# Fitting a helical minibinder to a Por secretion system sorting domain protein

Greasy side chains, charges of both signs and polar backbone groups lay close together at this site, and a binder had to cover the first while finding partners for the rest. The target was a Por secretion system C-terminal sorting domain-containing protein from Prolixibacteraceae, and the binder had 82 residues. All structures and effects on binding described here came from computation, not experiment.

Target sequence: MMYEAPFKSVLIVSPNPTSGETTVSIEPEVTKDEFLKSTSTETTLDENTEWDIEVYDNMQSLKLKKQKLKGKSTRIGTQSWKEGVYMVRVKYNGEILTGKLIVK

Starting binder: SPSLAEKALNIMEKNGFPKFSFRMLVRILWELTGDDEKVYESLRKVNPKAAKSFMRKKDSIKSDVNLSEETKKIVKVVRKLL

Here is the predicted structure of the unmutated complex.
Amino acid sequence: MMYEAPFKSVLIVSPNPTSGETTVSIEPEVTKDEFLKSTSTETTLDENTEWDIEVYDNMQSLKLKKQKLKGKSTRIGTQSWKEGVYMVRVKYNGEILTGKLIVK
Amino acid sequence: SPSLAEKALNIMEKNGFPKFSFRMLVRILWELTGDDEKVYESLRKVNPKAAKSFMRKKDSIKSDVNLSEETKKIVKVVRKLL
């Protein structure tokens, strides 16, 4: 029995660093065979799967929370945020994904 | 003959990197070539939709610091073994 690894996705934040708006995106990981057989890299991301995002400042205070997002990305406005390193935390399909966001 | 994307994927599979995201693969190919046209053509030969997605997303992929850090080790391995 081959145990399929639990859902594995990658968090992407771009532009990063940002001085204003940035986009947080989710992409699935695939194998070589899945990639060569697929007609779209997006077929492994269910457009109806809801996901949540939180962003924390360097004191771990919550700066932004969005829930029940659909699709593969969301935009974050940082125009009023202090310069610094923030932690992006995404809950997607039973996984917790994290990444840095650098605001300048 | 296999495209650069196929060569890179074969090396990754054999060297401890059997899974990847689209943006990871694209970033690796970009690091290997420095040439958008070479990345596009390599992708088109194996997954035409991925090649179209590259054209839409290439600027964001090139600017992502987390992606750069995540792919750095893989690029070194692939470059060595091409």

In the starting design, the first running best, binder Leu9, Phe20, Leu25 and Ala50 gathered around Phe35 on a target helix. Binder Glu13 and Arg23 formed salt bridges with target Lys32 and Glu27, while binder Asp64 and Asn66 hydrogen-bonded to the target's strands.

## Around the target's helix

The first mutant had arginine in place of Phe20, serine for Ala50, glutamine for Glu69 and isoleucine for Glu70. Predicted binding was far weaker. No reliable complex emerged, so the new contacts were unknown. Phe20 and Ala50 had both touched target Phe35, and making them polar may have spoiled that greasy patch.

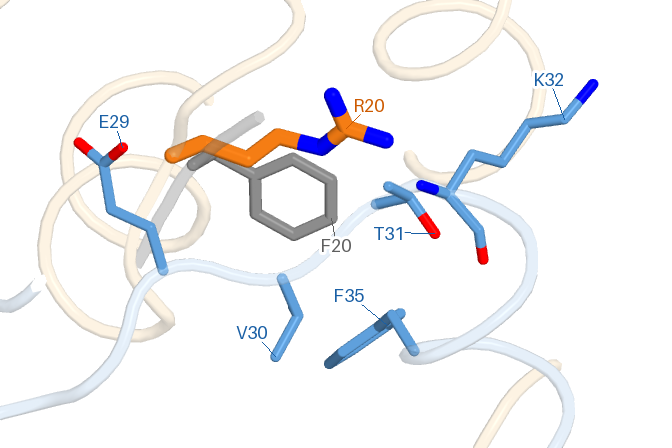
Arginine in place of Phe20, overlaid on the earlier pose near target Val30, Lys32 and Phe35, with the old side chain gray, the new one orange and target residues blue. Dashes in these pictures mark polar contacts in a single prediction; only those that persist from model to model count as bonds in the text.

Methionine in place of Asn47, with threonine for Asn66, was predicted to be harmless but brought no gain. Met47 gave up hydrogen bonds to the backbone of target Phe35 and Ser38, resting against those residues and Ser40 instead. Thr66 traded a bond to the backbone of target Lys100 for one to Asn16. New contacts perhaps balanced old ones, and the starting design remained the running best.

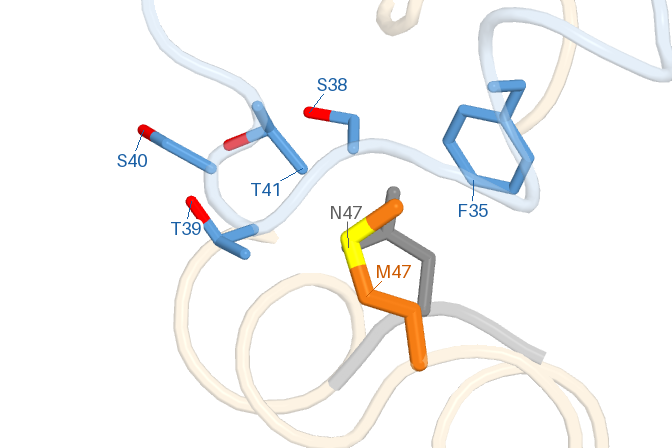
Methionine in place of Asn47, beside target Phe35, Ser38 and Ser40.

Isoleucine in place of Leu25 and valine for Thr71 were together predicted to boost binding, and became part of the running best. Ile25 touched target Phe35 as leucine had, while position 71 had no lasting contact in either form. The binder settled differently, bringing its Leu43 against Phe35 too. Better coverage of that ring was a plausible cause, though neither change could be credited alone.

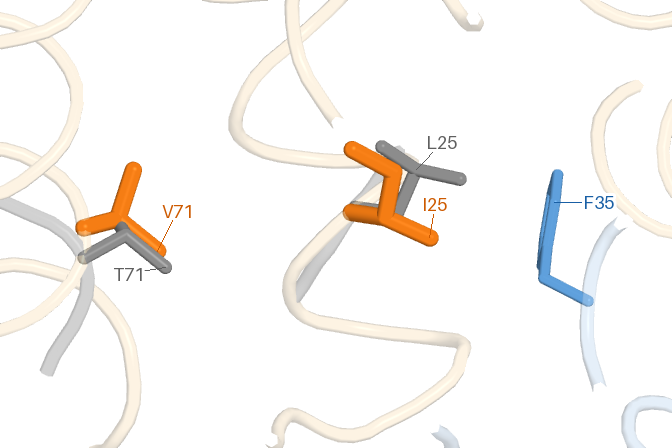
Isoleucine for Leu25 and valine for Thr71, with target Phe35 and the old binder overlaid on the new pose.

With glutamine in place of Asn47 and alanine for Leu67, predicted affinity was essentially unchanged, and neither was kept. In a shifted pose, the longer amide bonded to the backbone of target Ser38 as well as Phe35, while Ala67 lost leucine's faint contact with target Ile12 and Glu27. Position 47 seemed to accept several side chains.

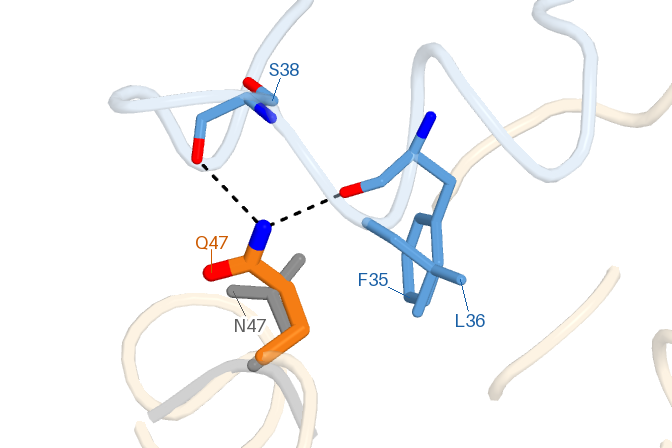
Glutamine in place of Asn47 near target Phe35, Leu36 and Ser38, with the old binder overlaid on the new pose.

Glutamate in place of Leu9, methionine for Pro18 and histidine for Lys19 were predicted to diminish binding sharply. The complex could not be modelled with confidence. Leu9 had lain against target Lys32, Phe35 and Leu36, a largely greasy setting that probably disfavored a carboxylate. Removing proline may also have loosened the binder loop facing target Glu29 to Lys32.

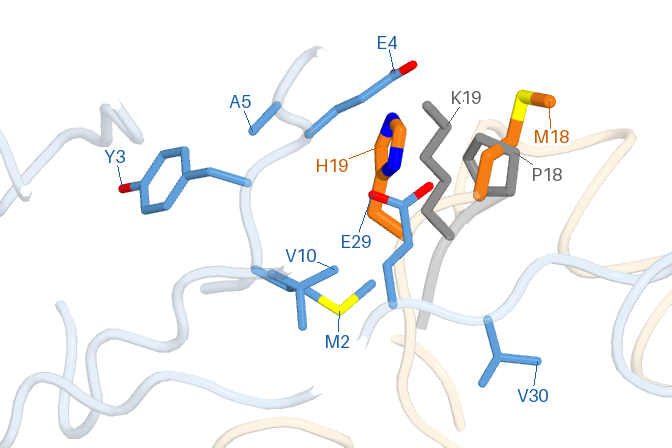
Histidine for Lys19 and methionine for Pro18, overlaid on the earlier pose near target Val10, Glu29 and Val30.

## The target's Glu27 to Lys32 stretch and its neighbors

The next mutant carried asparagine in place of Glu13, leucine for Phe20 and arginine for Glu69. Its predicted affinity was lower. Neutral Asn13 still touched target Lys32 but could not form the salt bridge. Leu20 kept the backbone hydrogen bond to target Val30 while losing the ring's packing against Val30 and Thr31, and Arg69 lost hydrogen bonds to target Ser14 and Asn16. Any of these losses could have contributed.

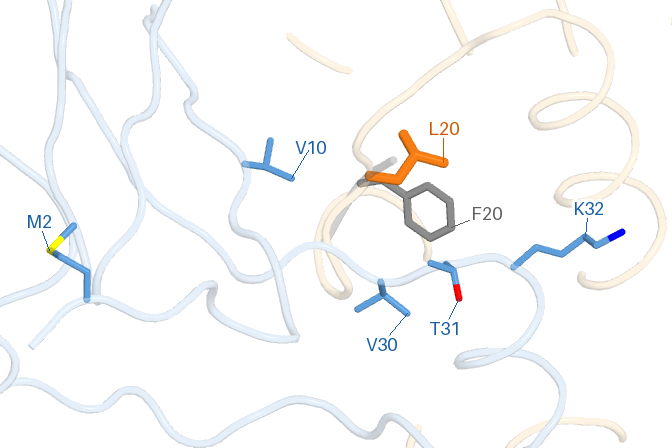
Leucine in place of Phe20, near target Val30, Thr31 and Lys32.

For arginine in place of Phe20 with phenylalanine for Met24, the predicted effect was negative. Again the backbone bond to target Val30 survived while the side-chain packing disappeared, and Phe24 found no consistent partner. The binder moved, drawing its Asn47 and Ala50 off target Phe35. A backbone bond apparently could not stand in for a well-seated ring.

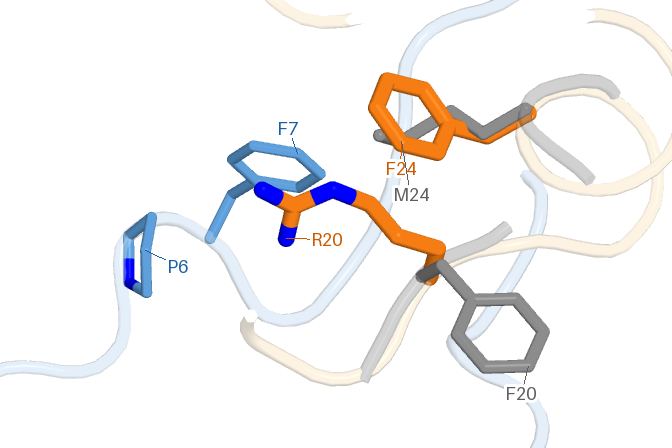
Arginine for Phe20 and phenylalanine for Met24, with target Pro6 and Phe7 and the old binder overlaid on the new pose.

Glutamine in place of Phe22, glutamate for Lys38 and isoleucine for Val46 made predicted binding stronger, and this mutant became the running best. Phe22 had leaned on target Thr41, whereas Gln22 touched Phe35 and hydrogen-bonded to Ser40. Ile46 only grazed target Phe35, Leu36 and Ser38, and binder position 38 stayed out of contact. A salt bridge also formed between binder Arg56 and target Glu42. The new polar contacts may have helped, but no change was tested alone.

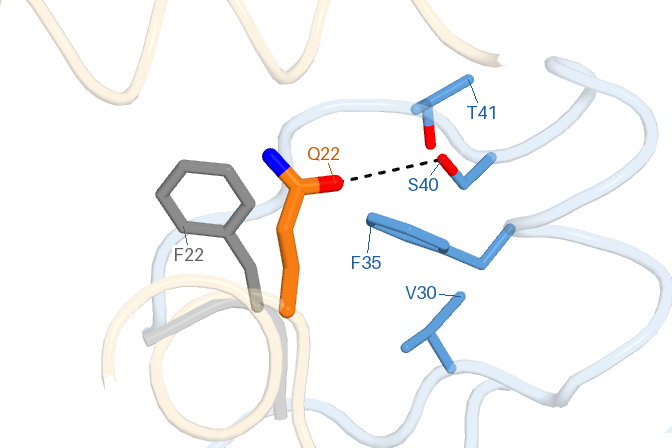
Glutamine in place of Phe22, among target Val30, Phe35, Ser40 and Thr41.

Isoleucine in place of Leu9, arginine for Asp64, valine for Asn66 and tyrosine for Lys73 were predicted to be very harmful. Arg64 removed an acid that had sat near target Glu27 but gained no partner, and Tyr73 lost lysine's bond to the backbone of target Asn16. Among target residues, Ile9 exchanged Leu36 for Phe35 and Val66 exchanged Thr23 for Pro15. The rearranged binder also lost its Arg56 salt bridge, so forfeited polar contacts may have outweighed any relief of repulsion.

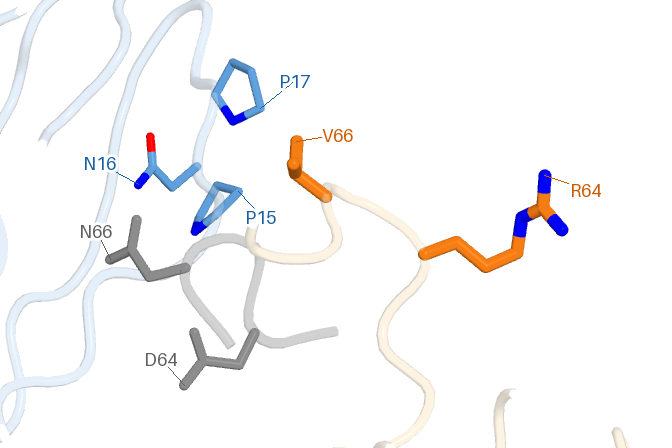
Valine for Asn66 and arginine for Asp64 near target Pro15, Asn16 and Pro17, with the old binder overlaid on the new pose.

Phenylalanine returned in place of Gln22, alongside valine for Ile61, methionine for Glu70 and proline for Ile74. Predicted affinity was higher, and all were carried forward. Phe22 gave up the bond to target Ser40 and regained Thr41. In a new pose, Met70 lay against target Val10, a sensible hydrophobic pairing, where glutamate had touched Ile12. Val61 and Pro74 made no lasting contact but may have reshaped the binder. Both swaps at position 22 had now accompanied gains, so neither residue was shown to be superior.

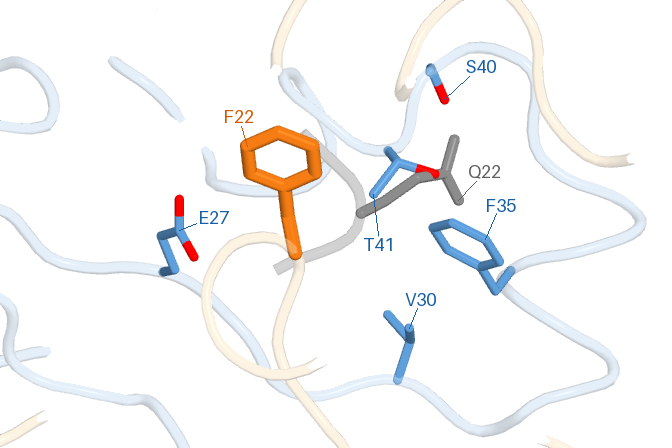
Phenylalanine in place of Gln22, near target Val30, Phe35, Ser40 and Thr41.

## From the target's Thr41 loop across to its strands

Aspartate in place of Ser53, with glutamate for Lys76, left predicted binding about where it was, and the pair was set aside. Asp53 gained a hydrogen bond to target Thr41 but put a negative charge near Glu42, effects that may have cancelled. Position 76 stayed clear of the target.

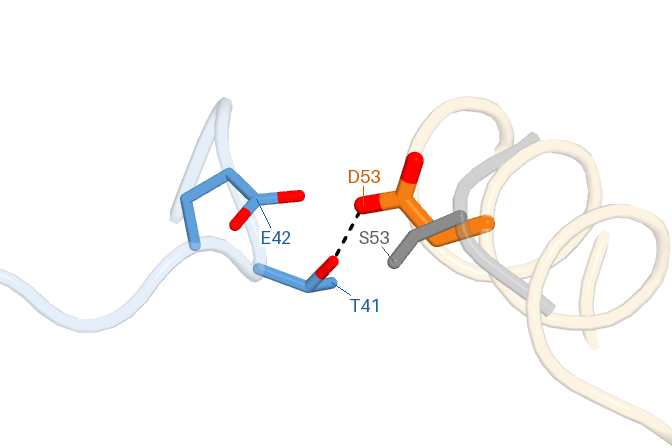
Aspartate in place of Ser53, beside target Thr41 and Glu42.

Threonine in place of Ser21 and valine for Ile46 were predicted to diminish binding greatly, although each differed by only a methyl group. Thr21 touched target Glu29 but lost serine's hydrogen bond to Glu27, and binder Arg23 lost its backbone bond to that same glutamate. Val46 kept target Leu36 but no longer reached Phe35. The mutant seemed to loosen a polar anchor and a greasy one at once.

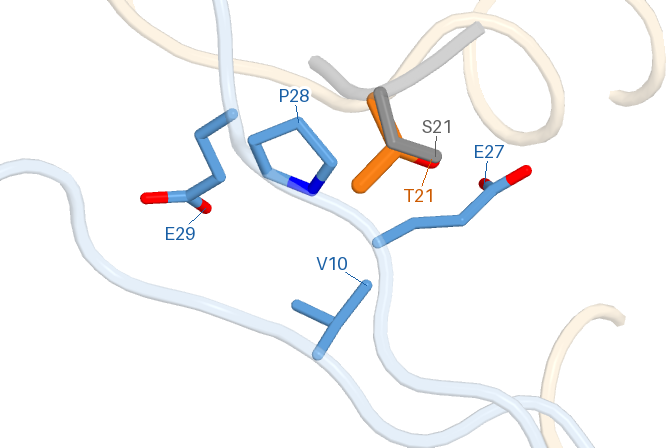
Threonine in place of Ser21, near target Val10, Glu27 and Glu29.

Predicted binding was also much weaker with glutamine in place of Leu9, serine for Arg23 and asparagine for Met24. Ser23 hydrogen-bonded to target Glu27 but could not reproduce arginine's salt bridge, and a new bridge from binder Lys57 apparently did not compensate. Gln9 offered a polar group to target Phe35, Asn24 made no stable contact, and binder Phe20 slipped off target Thr31 and Lys32.

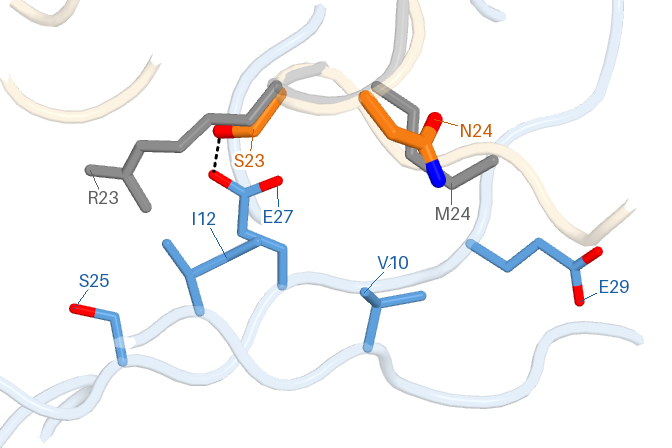
Serine for Arg23 and asparagine for Met24, near target Val10, Ile12, Glu27 and Glu29.

Tryptophan in place of Phe20, lysine for Ser63 and leucine for Asp64 had a strongly negative predicted effect. The larger ring retained target Thr31 and Lys32 but lost packing against Val30 and Phe35. Ser63 and Asp64 had hydrogen-bonded to target Val13, Ser14 and Asn16, whereas Lys63 merely brushed Ser14 and Leu64 rested on Ile12. Short polar residues probably suited this stretch better.

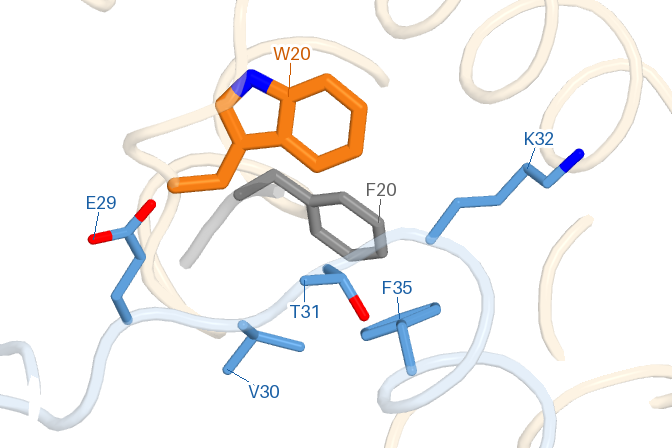
Tryptophan in place of Phe20, among target Val30, Thr31, Lys32 and Phe35.

Arginine in place of Met24, with glutamine for Glu69, gave far lower predicted affinity. Where methionine had hardly made contact, Arg24 formed salt bridges with target Glu27 and Glu29, while Gln69 only skimmed Ser14. However, neighboring binder Arg23 lost its packing and backbone bond to Glu27. The new arginine may have competed for an acid that already had a good partner.

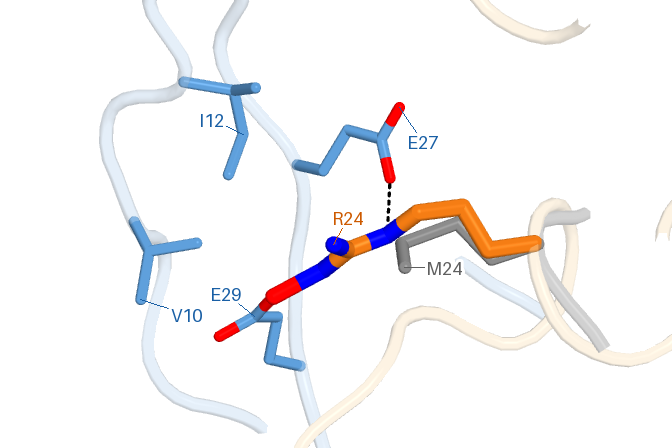
Arginine in place of Met24 near target Glu27 and Glu29, with the old binder overlaid on the new pose.

Tyrosine in place of Val26, aspartate for Ser53 and serine for Lys72 were predicted to be helpful, giving a new running best. Asp53 bonded to and nestled against target Thr41, still close to Glu42. Tyr26 lightly touched Thr41, Ser72 made no lasting contact, and binder Phe22 gained target Val30. Since Asp53 had earlier come without a gain, its companions may have mattered, though their sparse contacts explained little.

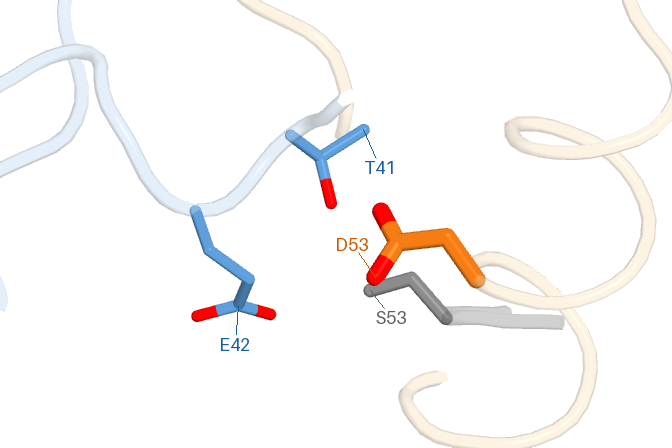
Aspartate in place of Ser53, with target Thr41 and Glu42.

## Along the target's strands

Asparagine in place of Ser21, methionine for Asp64 and tryptophan for Asn66 weakened predicted binding severely. Asn21 lost the hydrogen bond to target Glu27. Met64 and Trp66 both settled against target Ile12, abandoning bonds to Val13, Asn16 and Lys100, and binder Ser63 let go of target Ser14 and Asn16. Greasy bulk seemed a poor substitute for this polar network.

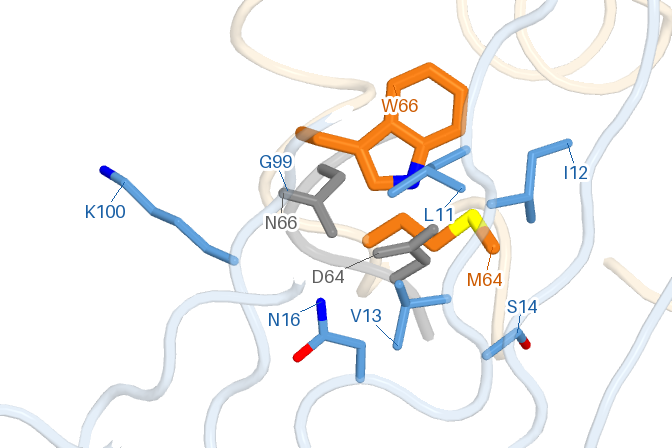
Tryptophan for Asn66 and methionine for Asp64, near target Ile12, Val13, Asn16 and Lys100.

Arginine in place of Glu13, methionine for Asp64 and histidine for Asn66 were predicted to be highly harmful. Arg13 paired with target Asp33 but faced a like charge in Lys32, glutamate's former partner. His66 bonded to the backbone of target Leu11 and Val13 instead of Lys100. Met64 again lacked aspartate's hydrogen bonds, and binder Ser63 again lost target Ser14, pointing to position 64 as a possible shared cause.

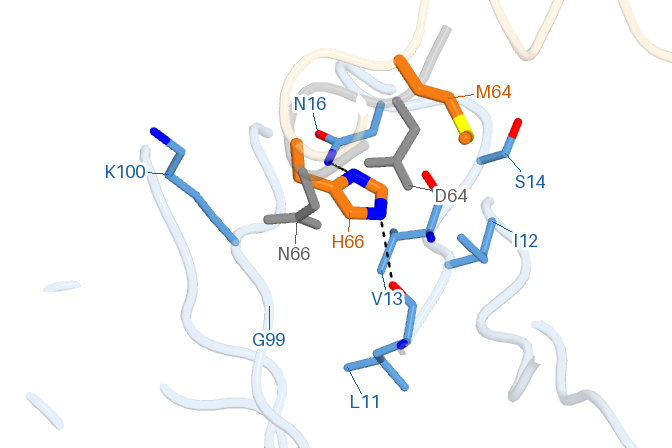
Histidine for Asn66 and methionine for Asp64, near target Leu11, Val13, Asn16 and Lys100.

## The whole interface

The best design overall was the mutant that introduced Tyr26, Asp53 and Ser72. It also carried Ile25, Glu38, Ile46, Val61, Met70, Val71 and Pro74. Its interface was modelled with confidence, and its predicted binding was far stronger than that of the start.

Final binder: SPSLAEKALNIMEKNGFPKFSFRMIYRILWELTGDDEEVYESLRKINPKAAKDFMRKKDSVKSDVNLSEMVSKPVKVVRKLL

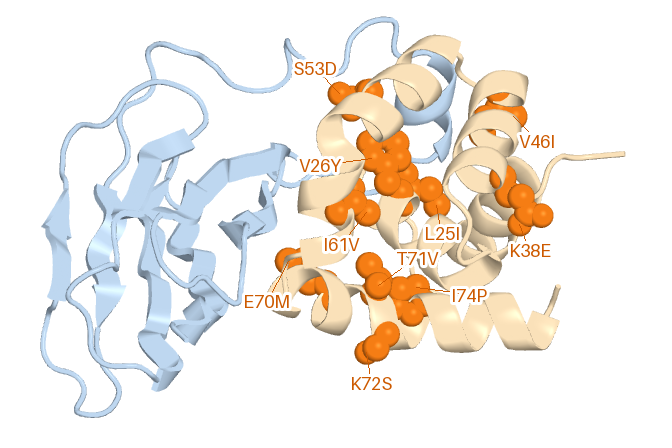
The whole final complex, with the target pale blue, the binder pale orange and side chains that differ from the start as orange spheres.

Because changes always came in groups, preferences at single positions remained inferences. The predictions favored a hydrophobic collar around target Phe35, built from binder Leu9, Phe20, Phe22, Ile25, Leu43, Ile46 and Ala50. Every mutant replacing Leu9 or Phe20 fared worse, even with another greasy residue, suggesting that shape mattered too. Positions 22 and 47 accepted either polar or hydrophobic side chains.

Around that collar, the predictions favored an acid at binder position 13 for target Lys32, and a small hydroxyl at 21 with arginine at 23 for target Glu27. Along the strands they favored short hydrogen-bonding residues: binder Ser63 and Asp64 for target Val13, Ser14 and Asn16, and asparagine or threonine at 66. They argued against charge in the collar, an extra arginine at position 24, and bulky replacements for Asp64, even where these offered new contacts.